Biochemist: The target is a MOSC domain-containing protein, and the binder is a 69-residue minibinder.
Target sequence: MKAKHLSTDELESGLPQIKQSPKESGELQLIARRPAIGERDLIDEGELDTDEGLVGDNWATRGQQSDPPREPKLLAQLTLMNARAAQLVSGSKERWPLAGDQLYVDFDIGRDNLPIGSKVRIGDDAIVEVTEEPHPGCKKFVERFGMDAMEFVNSDEGKQMCLRGINTRIVQSGMIRVGDKVTKG
Starting binder, our first template: PTILEQKAQRRAEARRQMDAMMRALGAGEPNSPAAQDLNDDVPADSPENLFLQSKGDQMRAIDAEPDTQ

Backbone model:
Amino acid sequence: MKAKHLSTDELESGLPQIKQSPKESGELQLIARRPAIGERDLIDEGELDTDEGLVGDNWATRGQQSDPPREPKLLAQLTLMNARAAQLVSGSKERWPLAGDQLYVDFDIGRDNLPIGSKVRIGDDAIVEVTEEPHPGCKKFVERFGMDAMEFVNSDEGKQMCLRGINTRIVQSGMIRVGDKVTKG
Amino acid sequence: PTILEQKAQRRAEARRQMDAMMRALGAGEPNSPAAQDLNDDVPADSPENLFLQSKGDQMRAIDAEPDTQ
């Protein structure tokens, strides 16, 4: 499937649908695990752990190859991206994992709905907390989705709506499954 | 030129600089090898990311300037 990068006008025409994302009860629609640099593993069920993050993801170990080695950032433990924004910038669910986020949720993750410090329950037990760690569109986002998409997610409104995604930390461990409810916790 | 035209020219120059950097990196096309590379381990403070951040900030600052005087 050949990728297309949307223009600013095309992206802005998609914004109203993103704004209709659920604010109280949404849905986990994709789990992407990153077992090593350059790898993606799409899973139907995963474990969120307060110490390890998404189990099997490289968050805890990815900094070990750096010079100097970097410790994992707890405030950047697990990323969520709005599923409608992922669909808009990527054109197909198959391409959502190119964004690099781990969880894709049909849920309003913007600052008005989920200010920093908010708790989010995923499934029966797992709870994550929204952190202040920035998650802007950068070079890799341009490479995958184009310059207009990076400007779109980094605009003032894009930042307020957190169109690029948010960072969270896991505050209660639990199993998660595609199709699980996502609710304010 | 009007204030609006001057703002548009400055904004367009910042965008051209970002586009030129991405082309120089081989990332000017949707199906480029860079677009298919799954390596996400690029520091937020890399020179390329700082450049894009700086130009994006310039564009937003231009947009925020008054349209008169």
């Amino acid at each position: 499937m050949k990728a297309k990068h949307l223009s600013t006008d095309e992206l802005e025409s998609g914004l109203p649908q993103i704004k209709q994302s659920p604010k109280e009860s949404g849905e986990l629609q994709l789990i992407a695990r990153r077992p090593a640099i350059g790898e993606r593993d799409l899973i139907d069920e995963g474990e969120l752990d307060t110490d390890e993050g998404l189990v099997g993801d490289n968050w805890a170990t990815r900094g070990q190859q750096s010079d100097p080695p970097r410790e994992p950032k707890l405030l950047a433990q697990l990323t969520l991206m709005n599923a409608r924004a992922a669909q808009l910038v990527s054109g197909s669910k198959e391409r959502w994992p190119l964004a690099g986020d781990q969880l894709y949720v049909d849920f309003d993750i913007g600052r008005d709905n989920l200010p920093i410090g908010s708790k989010v329950r995923i499934g029966d037990d797992a709870i994550v907390e929204v952190t202040e760690e920035p998650h802007p569109g950068c070079k890799k986002f341009v490479e995958r989705f184009g310059m207009d998409a990076m400007e779109f997610v980094n605009s003032d409104e894009g930042k307020q709506m957190c169109l690029r995604g948010i960072n969270t930390r896991i505050v209660q461990s639990g199993m998660i499954r595609v199709g699980d409810k996502v609710t304010k916790g | 030129p009007t204030i609006l035209e001057q703002k548009a020219q400055r904004r367009a120059e910042a965008r051209r600089q970002m586009d030129a950097m991405m082309r120089a990196l081989g990332a000017g096309e949707p199906n480029s090898p860079a677009a298919q590379d799954l390596n996400d381990d690029v520091p937020a403070d890399s020179p390329e990311n700082l450049f894009l951040q700086s130009k994006g900030d310039q564009m937003r600052a231009i947009d925020a300037e008054p349209d008169t005087q």
Every structure and outcome we discuss is a computer prediction; none of it was measured in an assay. The first design makes two loop changes, N31->H and L38->R. How does it fare?

Structural biologist: It is predicted to bind far more weakly than the template. In the template, N31's side chain hydrogen-bonds to the backbone of target A3, while L38 packs on target G38 and R40 and its backbone hydrogen-bonds to R40. With both changes, the model finds no placement it trusts. One likely factor is charge: R38 would put a positive group beside target R40. The template stays as it was.

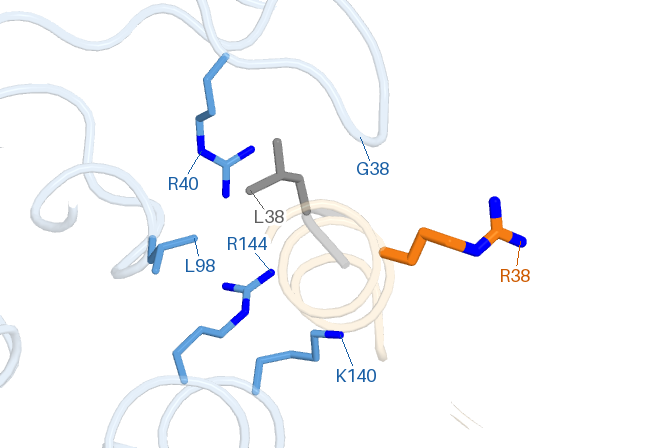
L38->R laid onto the earlier design's pose, with the old side chain gray, the new one orange, and target residues G38, R40, L98, K140 and R144 blue. Throughout, dashed lines are the polar contacts of just the one model drawn; the text follows the consensus of the predictions, so the two can differ.

Biochemist: Next, M22->K in helix 1 with M59->F in helix 2?

Structural biologist: The calculation strongly disfavors this pair. M22 packs on target K139 and V142, and M59 on target E151; the changed binder has no reliable pose. Lysine at 22 probably suffers from sitting near K139, which carries the same charge. The effect of F59 can't be separated out. Neither change is kept.

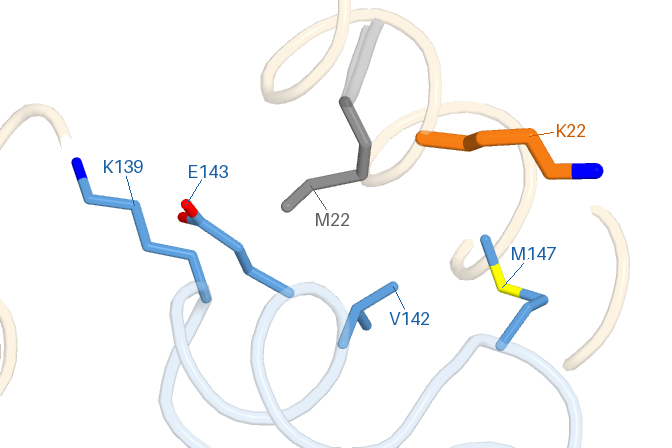
M22->K, with target residues K139, V142, E143 and M147.

Biochemist: What if M59->F is paired with L38->A instead?

Structural biologist: That design also underperforms in silico by a wide margin, again without a dependable pose. L38 covers target G38 and R40, and alanine probably offers too little nonpolar surface to do the same. F59 has now appeared in two poor designs, but never alone, so its share is unknown. The template is unchanged.

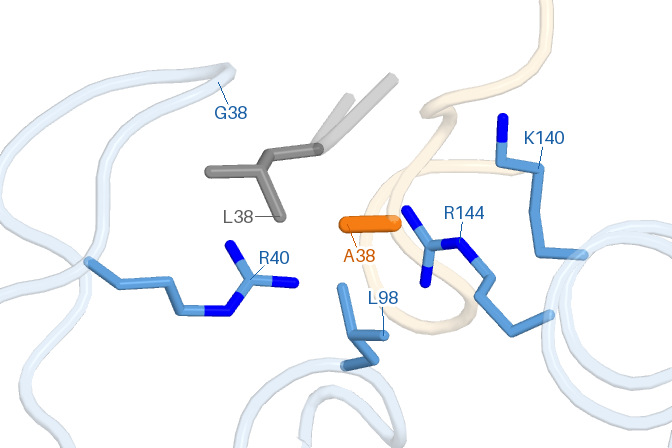
L38->A laid onto the earlier design's pose, with target residues G38, R40, L98, K140 and R144.

Biochemist: Staying in the loop, P30->G and A34->I?

Structural biologist: Together they are predicted to be very harmful. P30 packs on target A3 and H5, and A34 on target E143; G30 and I34 hold no steady contact. N31 also loses its hydrogen bond to A3, and D41 its salt bridge with target R70, while D37 ends up near E143, which has the same charge. Glycine has no side chain to replace proline's packing, which may contribute. Both changes are dropped.

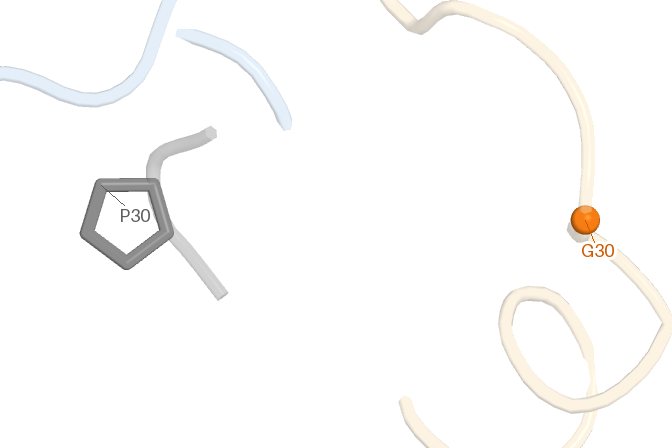
P30->G, with the old binder laid onto the new pose; no target residue is close enough to be drawn.

Biochemist: M22->I in helix 1, with A35->E in the loop?

Structural biologist: Predicted binding is much weaker. M22 has the same contacts with K139 and V142 as before, and A35 only grazes target L98, E143 and R144. No trustworthy pose emerges for the pair. Isoleucine is nonpolar like methionine, so the contacts don't explain the result, and E35 could be responsible. The template stands.

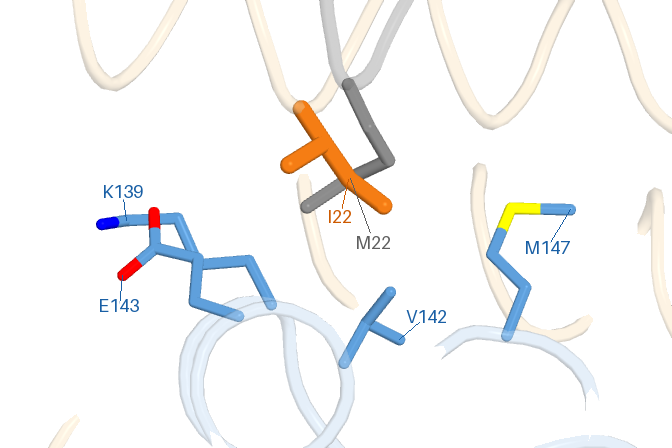
M22->I, with target residues K139, V142, E143 and M147.

Biochemist: And A35->R with D41->E, both in the loop?

Structural biologist: This one is predicted to impair binding severely. D41 forms a salt bridge with target R70, and glutamate keeps that negative charge, yet the model can't place the binder with confidence. Arginine is far bulkier than the alanine it replaces, so crowding at 35 is possible, but the pairing leaves that open. Neither change is adopted.

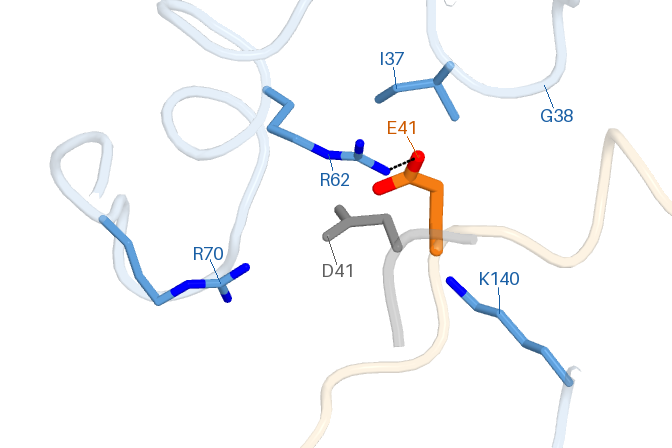
D41->E, with target residues I37, G38, R62, R70 and K140.

Biochemist: D37->S in the loop, together with G56->L in helix 2?

Structural biologist: This design outperforms the template in silico, so S37 and L56 both carry forward. D37 gives up its salt bridge with target K140, but the backbone at 37 keeps its hydrogen bond to target R144. G56 touched nothing steadily, whereas L56 packs on target M150, E151 and N154. The salt bridge to R70 passes from D41 to D45. The added nonpolar surface at 56 plausibly helps, though the two changes were never tested apart.

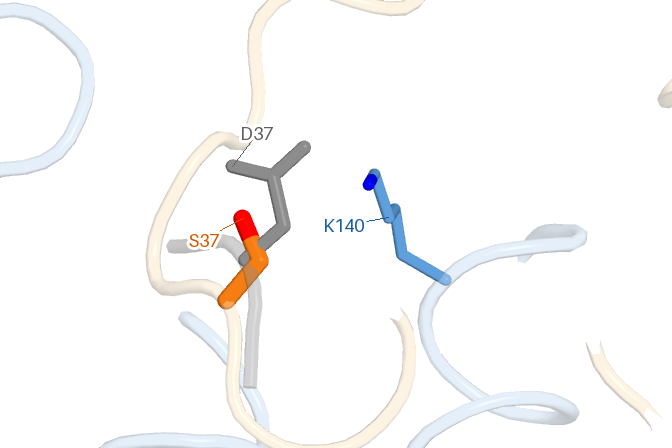
D37->S, with target residue K140.

Biochemist: On that new template, R15->Y in helix 1 and A35->V in the loop?

Structural biologist: The calculation disfavors them heavily. R15 packs on target M147 and forms salt bridges with target D148 and E151. Y15 keeps the packing and hydrogen-bonds to D148, but it has no positive charge to pair with the two acids, a probable cost. V35 does pack on E143 and R144, while P30 loses A3 and A34 loses E143. The template remains.

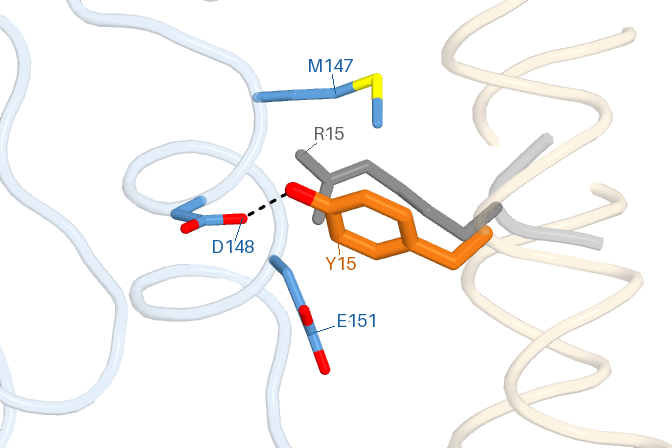
R15->Y, with target residues M147, D148 and E151.

Biochemist: Two helix 2 changes now: N49->M and Q53->F?

Structural biologist: They are predicted to be very harmful together. N49's side chain hydrogen-bonds to the backbone of target K139 and packs on C138; M49 keeps only the packing. F53 stays on target P136 and adds M150. Elsewhere, N39's backbone loses its hydrogen bond to R144. Methionine's inability to replace the polar contact at 49 may matter more than the packing gained at 53. Both are left out.

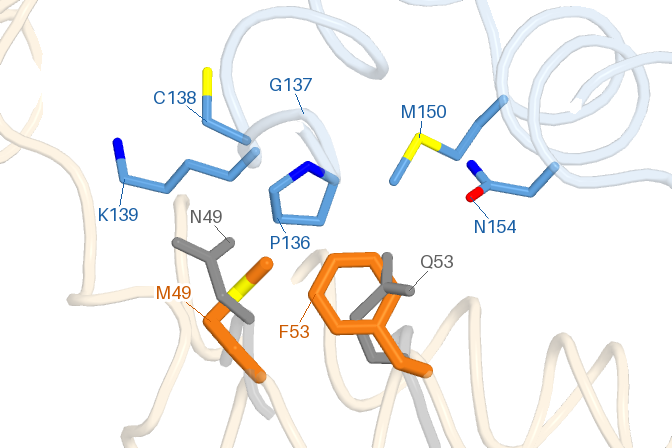
Q53->F and N49->M, with target residues P136, G137, C138, K139, M150 and N154.

Biochemist: M22->K again, this time with L56->Y?

Structural biologist: Predicted binding drops sharply, and the pose can't be trusted. M22 now packs on E143 as well as K139 and V142, and L56 holds M150, E151 and N154. As before, lysine's charge near K139 is a plausible problem. What tyrosine does at 56 stays unresolved. The template keeps M22 and L56.

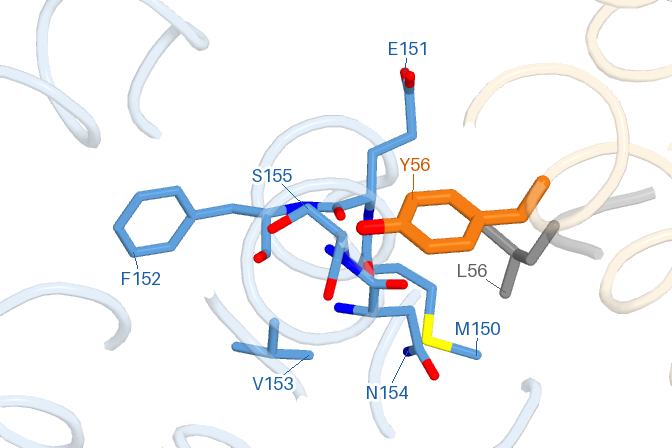
L56->Y laid onto the earlier design's pose, with target residues M150, E151, F152, V153, N154 and S155.

Biochemist: Back to the loop, with E29->G and Q36->N?

Structural biologist: The calculation favors this design, and G29 and N36 join the template. Q36 only skimmed target L98. N36 packs on target M1, and its side chain hydrogen-bonds to M1's backbone and to R95. G29 merely brushes H5. The backbone at 35 also reaches R95, and L38 adds packing on L98, although N31 loses its bond to A3. The new polar contacts at 36 probably contribute, but E29->G was not tested separately.

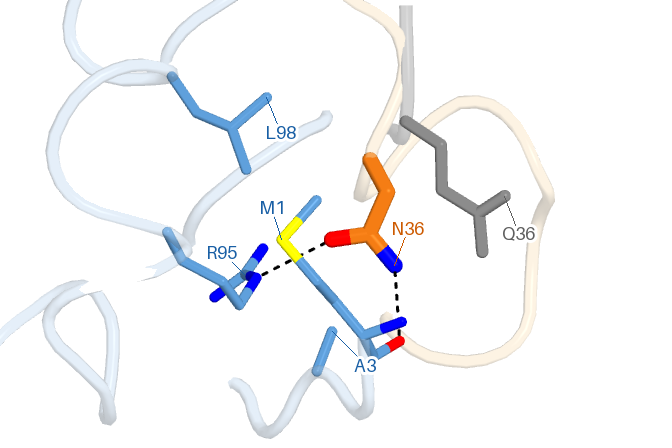
Q36->N, with target residues M1, A3, R95 and L98.

Biochemist: From there, D19->W in helix 1 and G29->S in the loop?

Structural biologist: It underperforms badly in silico. D19 hardly meets target M147, while W19 packs on it. Meanwhile R11 loses its salt bridge with target E151, R15 its packing on M147, and P30 its contact with K4. Tryptophan's bulk may displace its neighbors. S29 makes only faint contacts, with H5 and E143. Neither change stays.

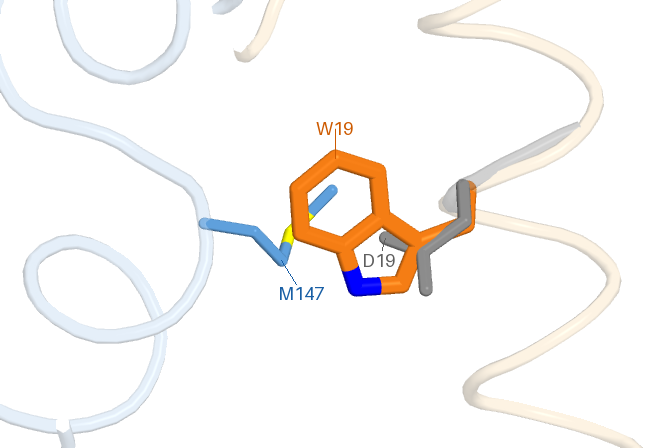
D19->W, with target residue M147.

Biochemist: L25->H at helix 1 and N39->D in the loop?

Structural biologist: The pair is predicted to be neutral, so the template is kept as is. Residue 25 grazes K139 either way. N39's backbone hydrogen-bonds to K140 and R144; D39 keeps the R144 bond and forms a salt bridge with K140. D40, however, trades its salt bridge with R144 for one with target R62. The charge gains and losses may roughly cancel.

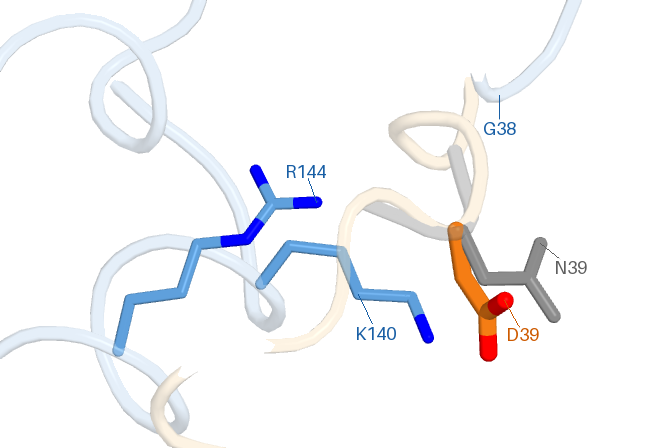
N39->D, with target residues G38, K140 and R144.

Biochemist: R11->M in helix 1, with L38->P in the loop?

Structural biologist: Binding is predicted to be far weaker. R11 pairs with target E151, but uncharged M11 can't form that salt bridge and finds no steady contact. L38 packs on G38, R40 and L98; P38 only skims G38, R40 and R144. N36 also loses M1. The lost charge pair is a likely contributor, but the changes can't be separated. The template holds.

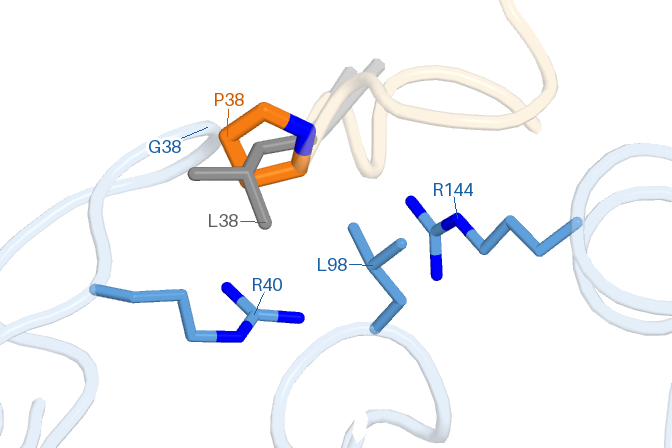
L38->P, with target residues G38, R40, L98 and R144.

Biochemist: And L38->F with D40->N?

Structural biologist: This is predicted to be harmful, though less severely than most of the failures so far. F38 keeps all of leucine's packing and adds target P97. D40 forms salt bridges with target R40 and R144, whereas N40 manages only a hydrogen bond to R144. Losing that negative charge between two arginines is the likelier cost. Neither change is retained.

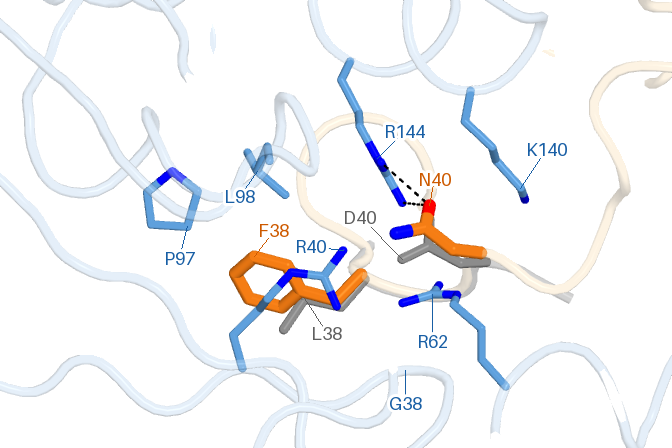
L38->F and D40->N, with target residues G38, R40, R62, P97, L98, K140 and R144.

Biochemist: So which sequence is the overall best, and what does it teach about this target?

Structural biologist: It is the template carrying D37->S, G56->L, E29->G and Q36->N, predicted to bind better than the start, with a confident interface.
Final binder: PTILEQKAQRRAEARRQMDAMMRALGAGGPNSPAANSLNDDVPADSPENLFLQSKLDQMRAIDAEPDTQ

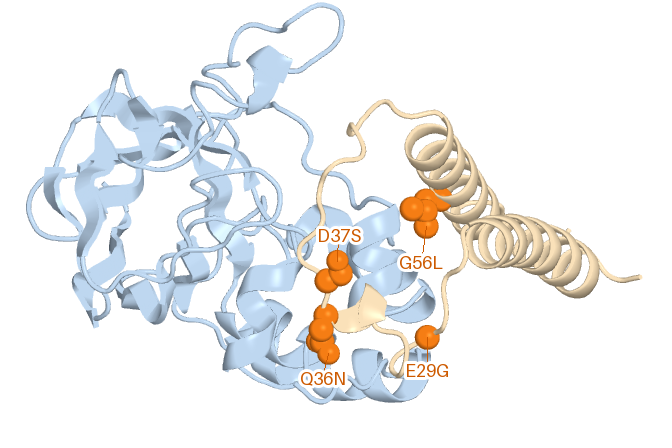
The whole final complex, target pale blue and binder pale orange, with the side chains that differ from the start as orange spheres.

Biochemist: What do the predictions favor in a binder for this target?

Structural biologist: They favor three kinds of side chain, each in its own place. Nonpolar ones suit M22, against K139 and V142, and L56, near M150. Leucine is the best residue tried at 38: arginine, alanine, proline and phenylalanine all did worse, though always alongside another change. Positive charge suits R11 and R15, which face the acids D148 and E151. Negative charge suits D40 and D45, which face arginines R40, R144 and R70. Polar N36 and N49 are worth keeping for their hydrogen bonds to the target's backbone.

As for what to avoid, lysine at 22 did badly twice, and isoleucine there fared no better. Glutamate, arginine and valine at 35 all sat in poor designs, so a small alanine looks safest. A salt bridge is not always essential, since the design that lost the one at 37 still improved. Because every design changed two residues at once, these are leanings, not proof for any single change.